# Fitting a nanobody to a bacterial lipoprotein

A tryptophan sits on one of the β-strands of our target, a lipoprotein from Pseudonocardiaceae, and its indole is the largest side chain a binder can meet there. Around it lie other aromatic rings, a few acidic residues and a stretch of serines that runs into a loop.

The target sequence: MAATVALVLAGAPAATAAPESVTKELHIEYGASVFHGTVTFSNRTVTIDGTLHAVGCRFIWGDSYAKSNYLGSGSSKQHCNKNHPIHVPVPADVAGGATLLKVFLDAPGAGQGHTEKWVYRDF

The starting binder, a nanobody: QVQLVESGGGLVQAGGSLRLSCAVSGRTYAVHATGWFRQAPGKEREFVATIRLKSGSTLYADSVKGRFTISRDTAKNMVFLQMNSLKIEDTALYYCAVNLIFGAEGLEEPEDYFYWGQGTQVTVSS

Computed backbone of the complex, before any changes:
């Protein structure tokens, strides 16, 4: 932030010049596989961060929306039979960003199942 | 999720040409790249070519550069592999596959791809 806001802003609410971000908790299970982490709604991006405990081969991915309008998708790499840190940027390139991320704990290959969770910025 | 169907394989003489097609359906809007891999009997699946669907940028395995061309028709959700100057060594089961990772680098490893077709056989005879 610029020197003009030289007041003690440590811990202060973000000024209108700083991007607003909202962080939500996320827990997804599919069989013995588990994801624990967060979803952060930022200006023009939504990010999934956390840890994936993969039993079998699994990946985390998501679709971002502004209301009912699809914005973009992103995915992690696949991880097999391990715990692995996850960082997934999902595009949301509109003013104000996404209001919803649909998140999937999924498996590669045809005929595989998944778990889907919806994460809302404002609820 | 995403379904893929390959077509266009067959038997061809060395020096000939084939054009493979990959029809992609389902969550096509989530696909960032579509690639081709091949697998000869007793060998591991090998990268052939990939195309990033938005930019159109391409990457090829060294063994096929100058002979194979990957292209896309985004309106029809199709990706093609034009294979010219075919060699006996090109004999394999050819798979198309899709990448869902926003901003992915590389795209040469099978682990970079999430959904796969069943494959189409290409057999090159002398």
């Amino acid at each position: 932030m610029a020197a003009t806001v030289a007041l003690v802003l440590a811990g202060a609410p973000a000024a209108t010049a700083a991007p607003e971000s909202v962080t939500k908790e996320l827990h997804i299970e599919y069989g013995a596989s588990v994801f624990h982490g967060t979803v952060t709604f930022s200006n023009r991006t939504v990010t999934i961060d956390g840890t994936l405990h993969a039993v079998g081969c699994r990946f985390i991915w998501g679709d971002s929306y502004a209301k009912s309008n699809y914005l973009g998708s992103g995915s992690s790499k696949q991880h097999c039979n391990k715990n692995h840190p996850i960082h997934v940027p999902v595009p949301a390139d509109v003013a104000g960003g996404a209001t919803l991320l649909k998140v999937f704990l999924d498996a590669p290959g045809a005929g595989q199942g998944h778990t889907e969770k919806w994460v809302y910025r404002d609820f | 999720q995403v379904q893929l169907v390959e077509s266009g394989g067959g038997l061809v003489q060395a020096g000939g040409s084939l054009r493979l097609s990959c029809a992609v359906s389902g969550r096509t809007y989530a696909v960032h790249a579509t690639g081709w891999f091949r697998q000869a009997p007793g060998k591991e699946r090998e990268f052939v070519a990939t195309i990033r669907l938005k930019s159109g940028s391409t990457l090829y395995a060294d063994s096929v550069k100058g002979r194979f061309t990957i292209s896309r028709d985004t309106a029809k959700n199709m990706v093609f592999l034009q294979m010219n100057s075919l060699k006996i060594e090109d004999t394999a089961l050819y798979y198309c596959a899709v990448n869902l990772i926003f901003g992915a680098e590389g795209l040469e490893e099978p682990e970079d791809y999430f959904y796969w077709g069943q494959g189409t056989q290409v057999t090159v005879s002398s």

Everything that follows, from structures to binding effects, is computed, and however plausible it looks, none of it has been measured. Residues are numbered sequentially along each chain, with no antibody numbering scheme. The starting nanobody has no dependable modelled position on the target. A script picks the mutations, and each trial is built on and compared with the best design so far, the current lead.

## The aromatic patch at Phe59 and Trp61

What does L100M do to binding? It is predicted to leave it about unchanged. The new methionine, in the binder's CDR3 loop, rests against the target's Trp61, but the starting pose is too uncertain to say what the leucine touches. Trading one medium-sized hydrophobic side chain for another brings no clear benefit, and Leu100 stays.

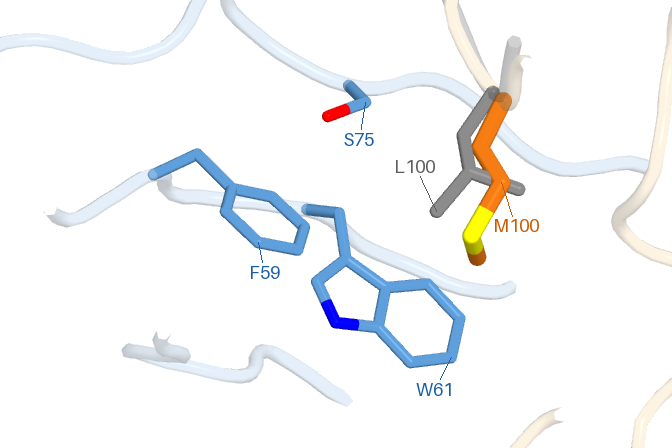
L100M beside the target's Phe59, Trp61 and Ser75, with the old side chain in gray, the new one in orange and target residues in blue. The close-ups each come from a single predicted structure, whose polar contacts are dashed; only those that persist from model to model count as bonds in the text.

Does Y115F favour or disfavour binding? The prediction favours it, and this variant becomes the current lead. The nanobody now settles into a credible pose, with Phe115 of CDR3 lying against the target's Phe59 and Trp61. Only a hydroxyl has been removed. Burying a hydroxyl without a hydrogen-bond partner is costly, which may be why the plain ring suits this patch better.

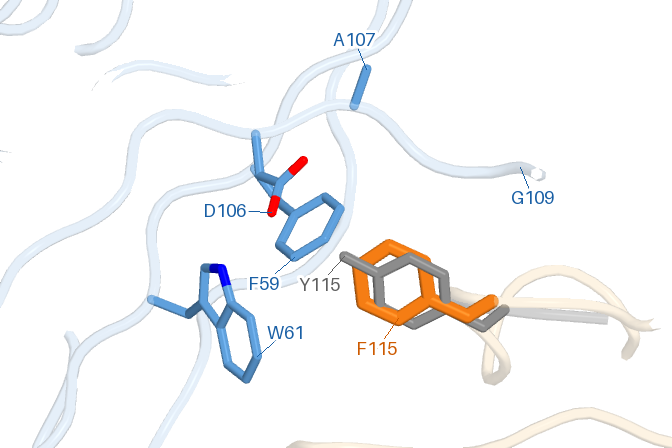
Y115F with the target's Phe59, Trp61, Asp106, Ala107 and Gly109.

Should L100W count as a gain of binding? No, it is predicted to be a heavy loss. In the lead, the binder's Leu100 nestles against the target's Phe59 and Trp61, while with tryptophan the nanobody cannot be placed reliably. Since methionine was tolerated earlier, the likely problem is size: a rigid double ring may not fit where a leucine does.

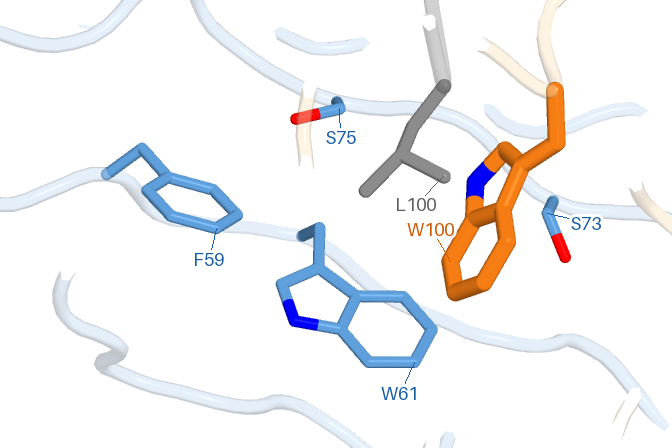
L100W with the target's Phe59, Trp61, Ser73 and Ser75.

Would Y29G/F115A strengthen the grip on the target? No, the modelled grip is far weaker, and the pose becomes uncertain. In the lead, Tyr29 of the binder's CDR1 leans on the target's Tyr70 and hydrogen bonds to it through the backbone, while Phe115 covers Phe59 and Trp61. Removing both rings takes away a lot of nonpolar surface, though this trial cannot divide the blame.

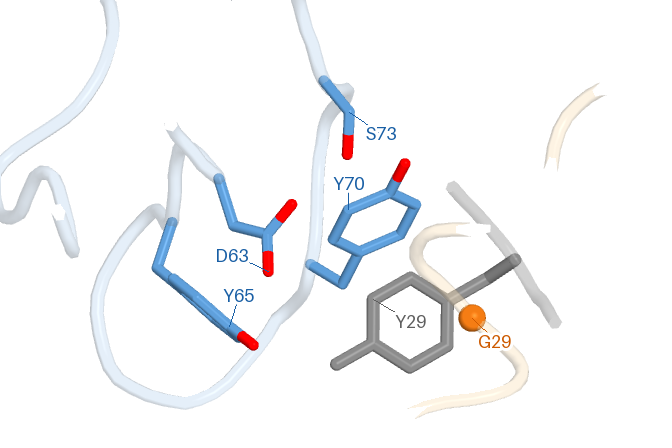
Y29G, one mutation of the pair, with the target's Asp63, Tyr65, Tyr70 and Ser73.

## Between Phe59 and Gln78

Does the F114D variant bind more poorly than the current lead? Yes, far more poorly, according to the prediction. The binder's Phe114, in CDR3, touches the target's Phe59 and Gln78, and its backbone pairs with that of Gly109. With aspartate, no trustworthy pose remains. A carboxylate is expensive to pull out of water, and it probably finds too little compensation beside Phe59.

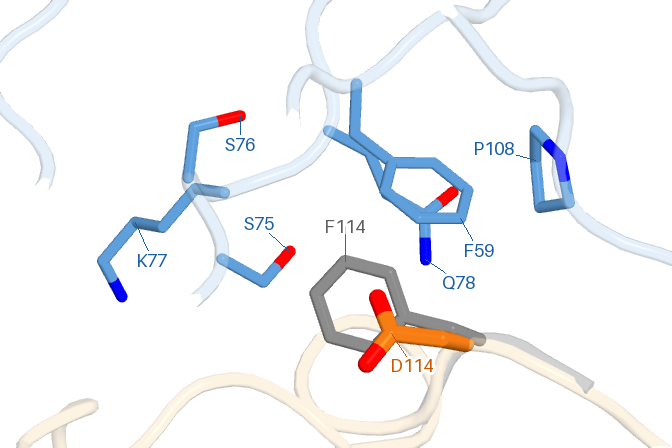
F114D, laid onto the lead's pose, with the target's Phe59, Ser75, Ser76, Lys77, Gln78 and Pro108.

Is Y29I/F114Y a gain, a loss or a wash? It is a predicted loss. The binder's Ile29 still touches the target's Tyr70, but the backbone hydrogen bond there disappears. Tyr114 keeps the phenylalanine's contacts and adds a hydrogen bond to the backbone of the target's Ser76. That new bond is not enough to carry the pair, and we cannot tell which mutation does the harm.

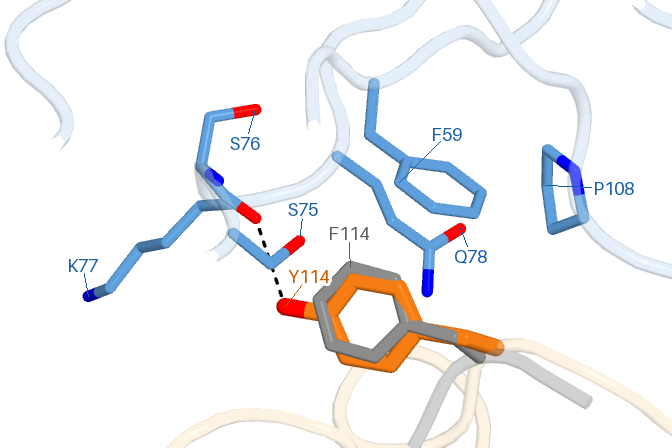
F114Y, one mutation of the pair, with the target's Phe59, Ser75, Ser76, Lys77, Gln78 and Pro108.

What effect does A30V/F114T have on binding? It is expected to impair it severely, leaving no well-defined complex. The binder's Ala30, in CDR1, sits against the target's Trp61, where a branched valine might be cramped. Threonine at 114, meanwhile, may be too short to replace the ring that spans Phe59 and Gln78. Either could be responsible, and both mutations are dropped.

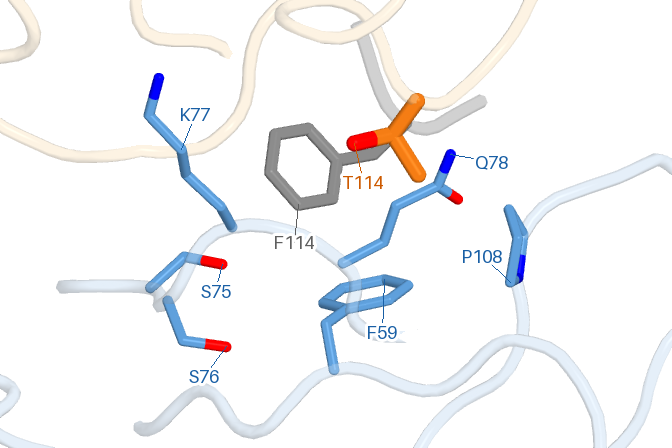
F114T, one mutation of the pair, with the target's Phe59, Ser75, Ser76, Lys77, Gln78 and Pro108.

## Along Ser75, Ser76 and Lys77

Does I101V help or hinder binding? It hinders it in the prediction. Ile101, in the binder's CDR3, lies across the target's Ser75 and Lys77, whereas valine reaches only Ser75. Lysine has a long hydrocarbon stem beneath its charge, and the extra carbon of isoleucine may be what lets it use that surface.

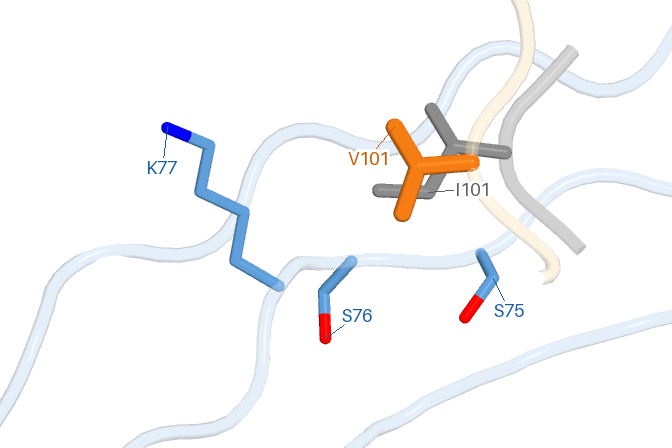
I101V with the target's Ser75, Ser76 and Lys77.

Is I101E a gain-of-binding variant? No, computed binding falls sharply. A glutamate near the target's Lys77 could in principle form a salt bridge, but the variant has no reliable pose in which to look for one. The result suggests that isoleucine's nonpolar contact with Ser75 and Lys77 is worth more than an opposite charge.

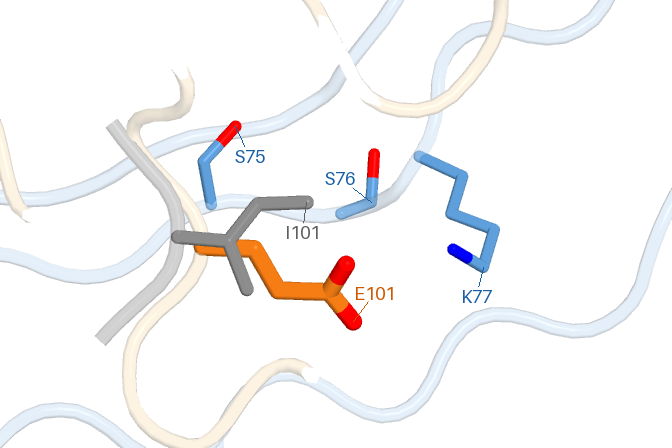
I101E with the target's Ser75, Ser76 and Lys77.

Would I101R tighten the binder's hold? No, it is predicted to loosen it. Arginine lies along the target's Ser75, Ser76 and Lys77 and hydrogen bonds to the Ser75 backbone. However, it also brings a positive charge close to Lys77, and the binder's Tyr113 loses its backbone hydrogen bond to the target's Gln78. Those costs plausibly outweigh the added contacts, so Ile101 stays.

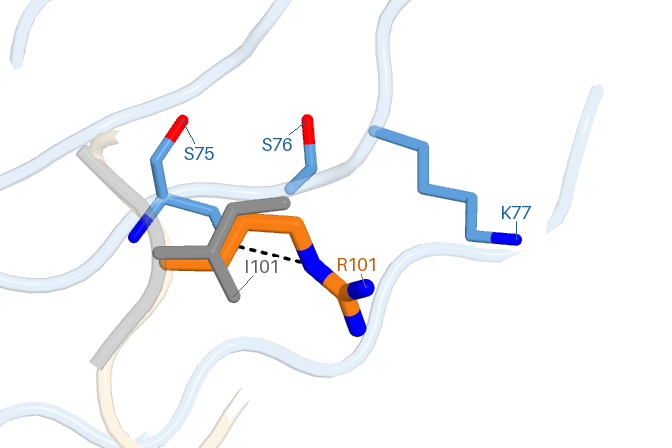
I101R with the target's Ser75, Ser76 and Lys77.

Is Y113F a poorer binder than the current lead? No, predicted binding is comparable. This CDR3 residue hydrogen bonds to the target's Gln78 through its backbone, which phenylalanine does just as well as tyrosine. The hydroxyl appears to contribute little, and with nothing gained the lead keeps Tyr113.

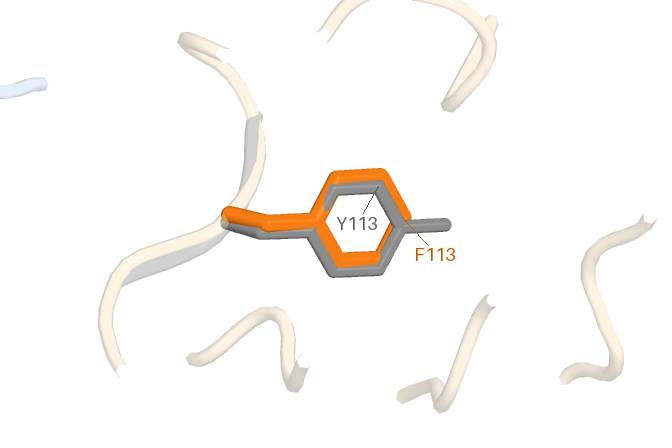
Y113F, with no target residue close enough to be drawn.

Is F114N a gain, a loss or neither? It is a large predicted gain, and the variant takes over as the current lead. Asparagine gives up the contact with the target's Gln78 and the backbone bond to Gly109, but it still touches Phe59 and now hydrogen bonds to Ser75 and the backbone of Ser76. Elsewhere, the binder's Leu100 pairs its backbone with that of Ser75, and Tyr29 gains contact and a hydrogen bond with the target's Asp63.

The comparison with aspartate is instructive, because the two side chains have almost the same shape. Asparagine is neutral and can both donate and accept hydrogen bonds, which probably lets it satisfy the serines without the cost of burying a charge.

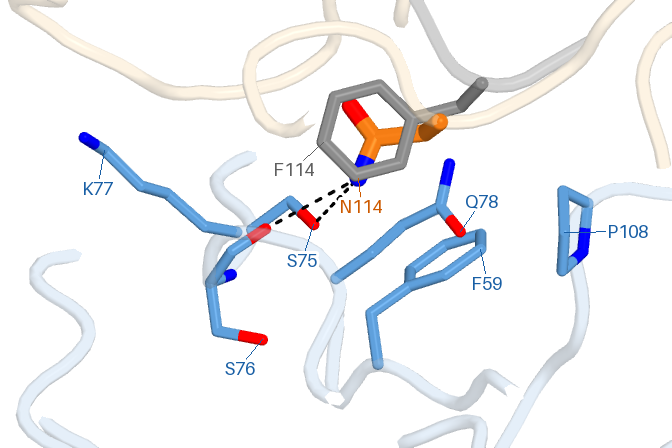
F114N with the target's Phe59, Ser75, Ser76, Lys77, Gln78 and Pro108.

How does N114H change binding? It is predicted to impair it. Histidine keeps the contact with the target's Phe59 and the hydrogen bonds to Ser75 and Ser76, so the local chemistry explains little. Farther away, the binder's Trp116 loses its backbone pairing with Pro108, and Tyr29 no longer rests on Asp63, although it regains its backbone bond to Tyr70 and the binder's Gln1 meets Trp61. The larger ring may nudge the nanobody into a less favourable position, and Asn114 stays.

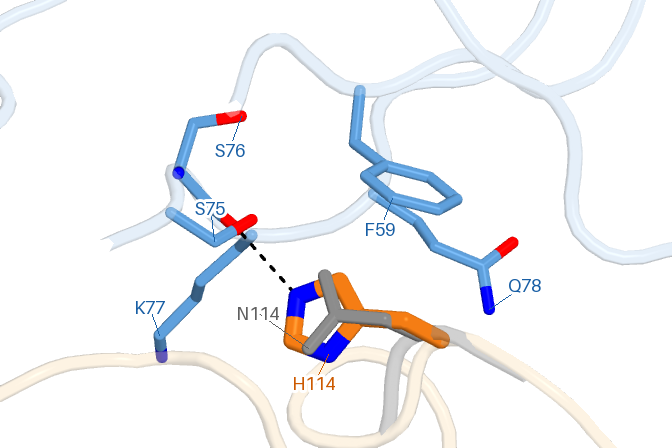
N114H with the target's Phe59, Ser75, Ser76, Lys77 and Gln78.

## Around Asp63, Ser73 and Pro91

Does A30S/F102V work for or against binding? It works strongly against it in the prediction. The binder's Ser30 stays on the target's Trp61 and adds hydrogen bonds to Asp63 and Ser73, while Tyr29 loses its hold on Asp63. In CDR3, Val102 still touches the target's Pro91, though with less surface to offer than phenylalanine, and Gln1 again meets Trp61. These shifts do not clearly account for so large a drop, and neither mutation can be singled out.

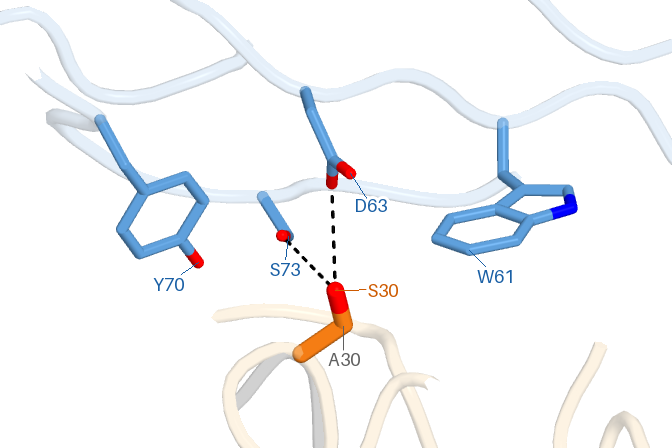
A30S, one mutation of the pair, with the target's Trp61, Asp63, Tyr70 and Ser73.

Does Y29S qualify as a gain of binding? No, it is predicted to be roughly neutral, so Tyr29 is retained. Serine gives up the tyrosine's contact and hydrogen bond with the target's Asp63, but it still touches Tyr70 and bonds to it through the backbone. The binder's Gln1 also picks up Trp61. The ring at 29 seems dispensable in this lead, which makes the lost Asp63 bond a weak explanation for the previous trial.

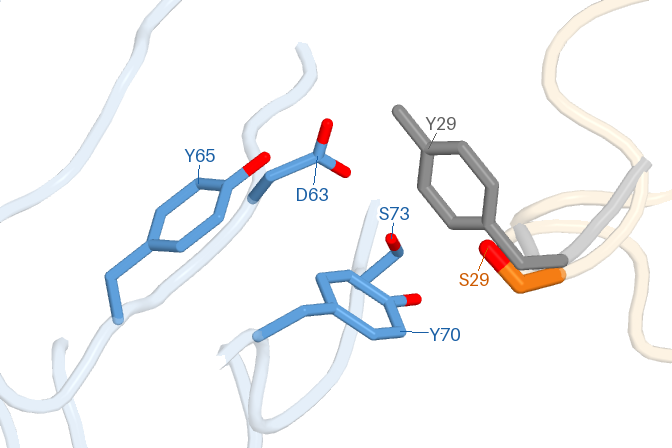
Y29S with the target's Asp63, Tyr65, Tyr70 and Ser73.

Would H32K/F102Y give a firmer grip? Yes, the modelled grip strengthens, and the pair is carried forward. Lys32, in the binder's CDR1, hydrogen bonds to the backbone of the target's Ser73, as histidine does. Tyr102 keeps the contact with the target's Pro91 and extends to Pro89. Aromatic rings sit well against prolines, so the wider contact is a plausible contributor, but neither mutation is tested alone.

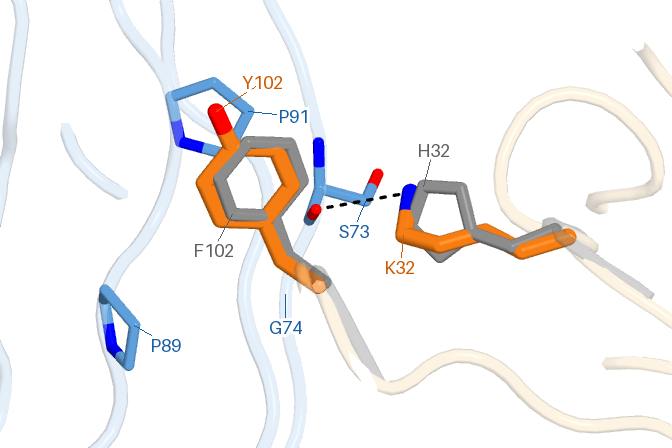
H32K/F102Y with the target's Ser73, Gly74, Pro89 and Pro91.

## The whole interface

The best design carries H32K/F102Y/F114N/Y115F. It is predicted to bind far better than the starting nanobody, and its modelled interface is well defined.

Its sequence: QVQLVESGGGLVQAGGSLRLSCAVSGRTYAVKATGWFRQAPGKEREFVATIRLKSGSTLYADSVKGRFTISRDTAKNMVFLQMNSLKIEDTALYYCAVNLIYGAEGLEEPEDYNFWGQGTQVTVSS

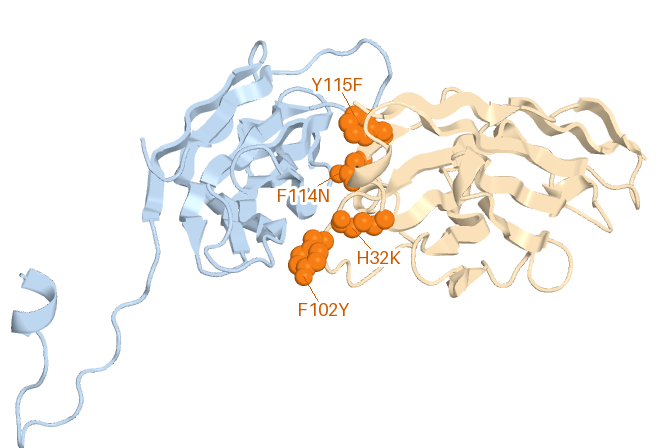
The whole final complex, with the target in pale blue, the binder in pale orange and the side chains that differ from the start as orange spheres.

The predictions favour a binder that covers the target's Phe59 and Trp61 with well-fitted nonpolar side chains: phenylalanine at binder position 115 and leucine at 100, with Ala30 alongside. At 114 they favour asparagine, whose small, neutral amide hydrogen bonds to the target's Ser75 and Ser76. Isoleucine is the best option tried at 101, against Ser75 and Lys77. Tyrosine at 102, on the target's two prolines, and lysine at 32, by Ser73, are supported only as a pair.

The modelled complex also has salt bridges from the binder's Arg27 to Asp63 and from its Asp112 to Lys77, along with contacts from its Gln1 to Phe104, Asp106 and His114, though no trial mutates these residues. Binder positions 29 and 113 look more forgiving, accepting serine and phenylalanine respectively.

The predictions argue against tryptophan at 100, a hydroxyl on the ring at 115, a shorter or charged side chain at 101, and aspartate or histidine in place of asparagine at 114. They also warn against choosing a design for its extra hydrogen bonds alone, since several variants add one and still lose ground.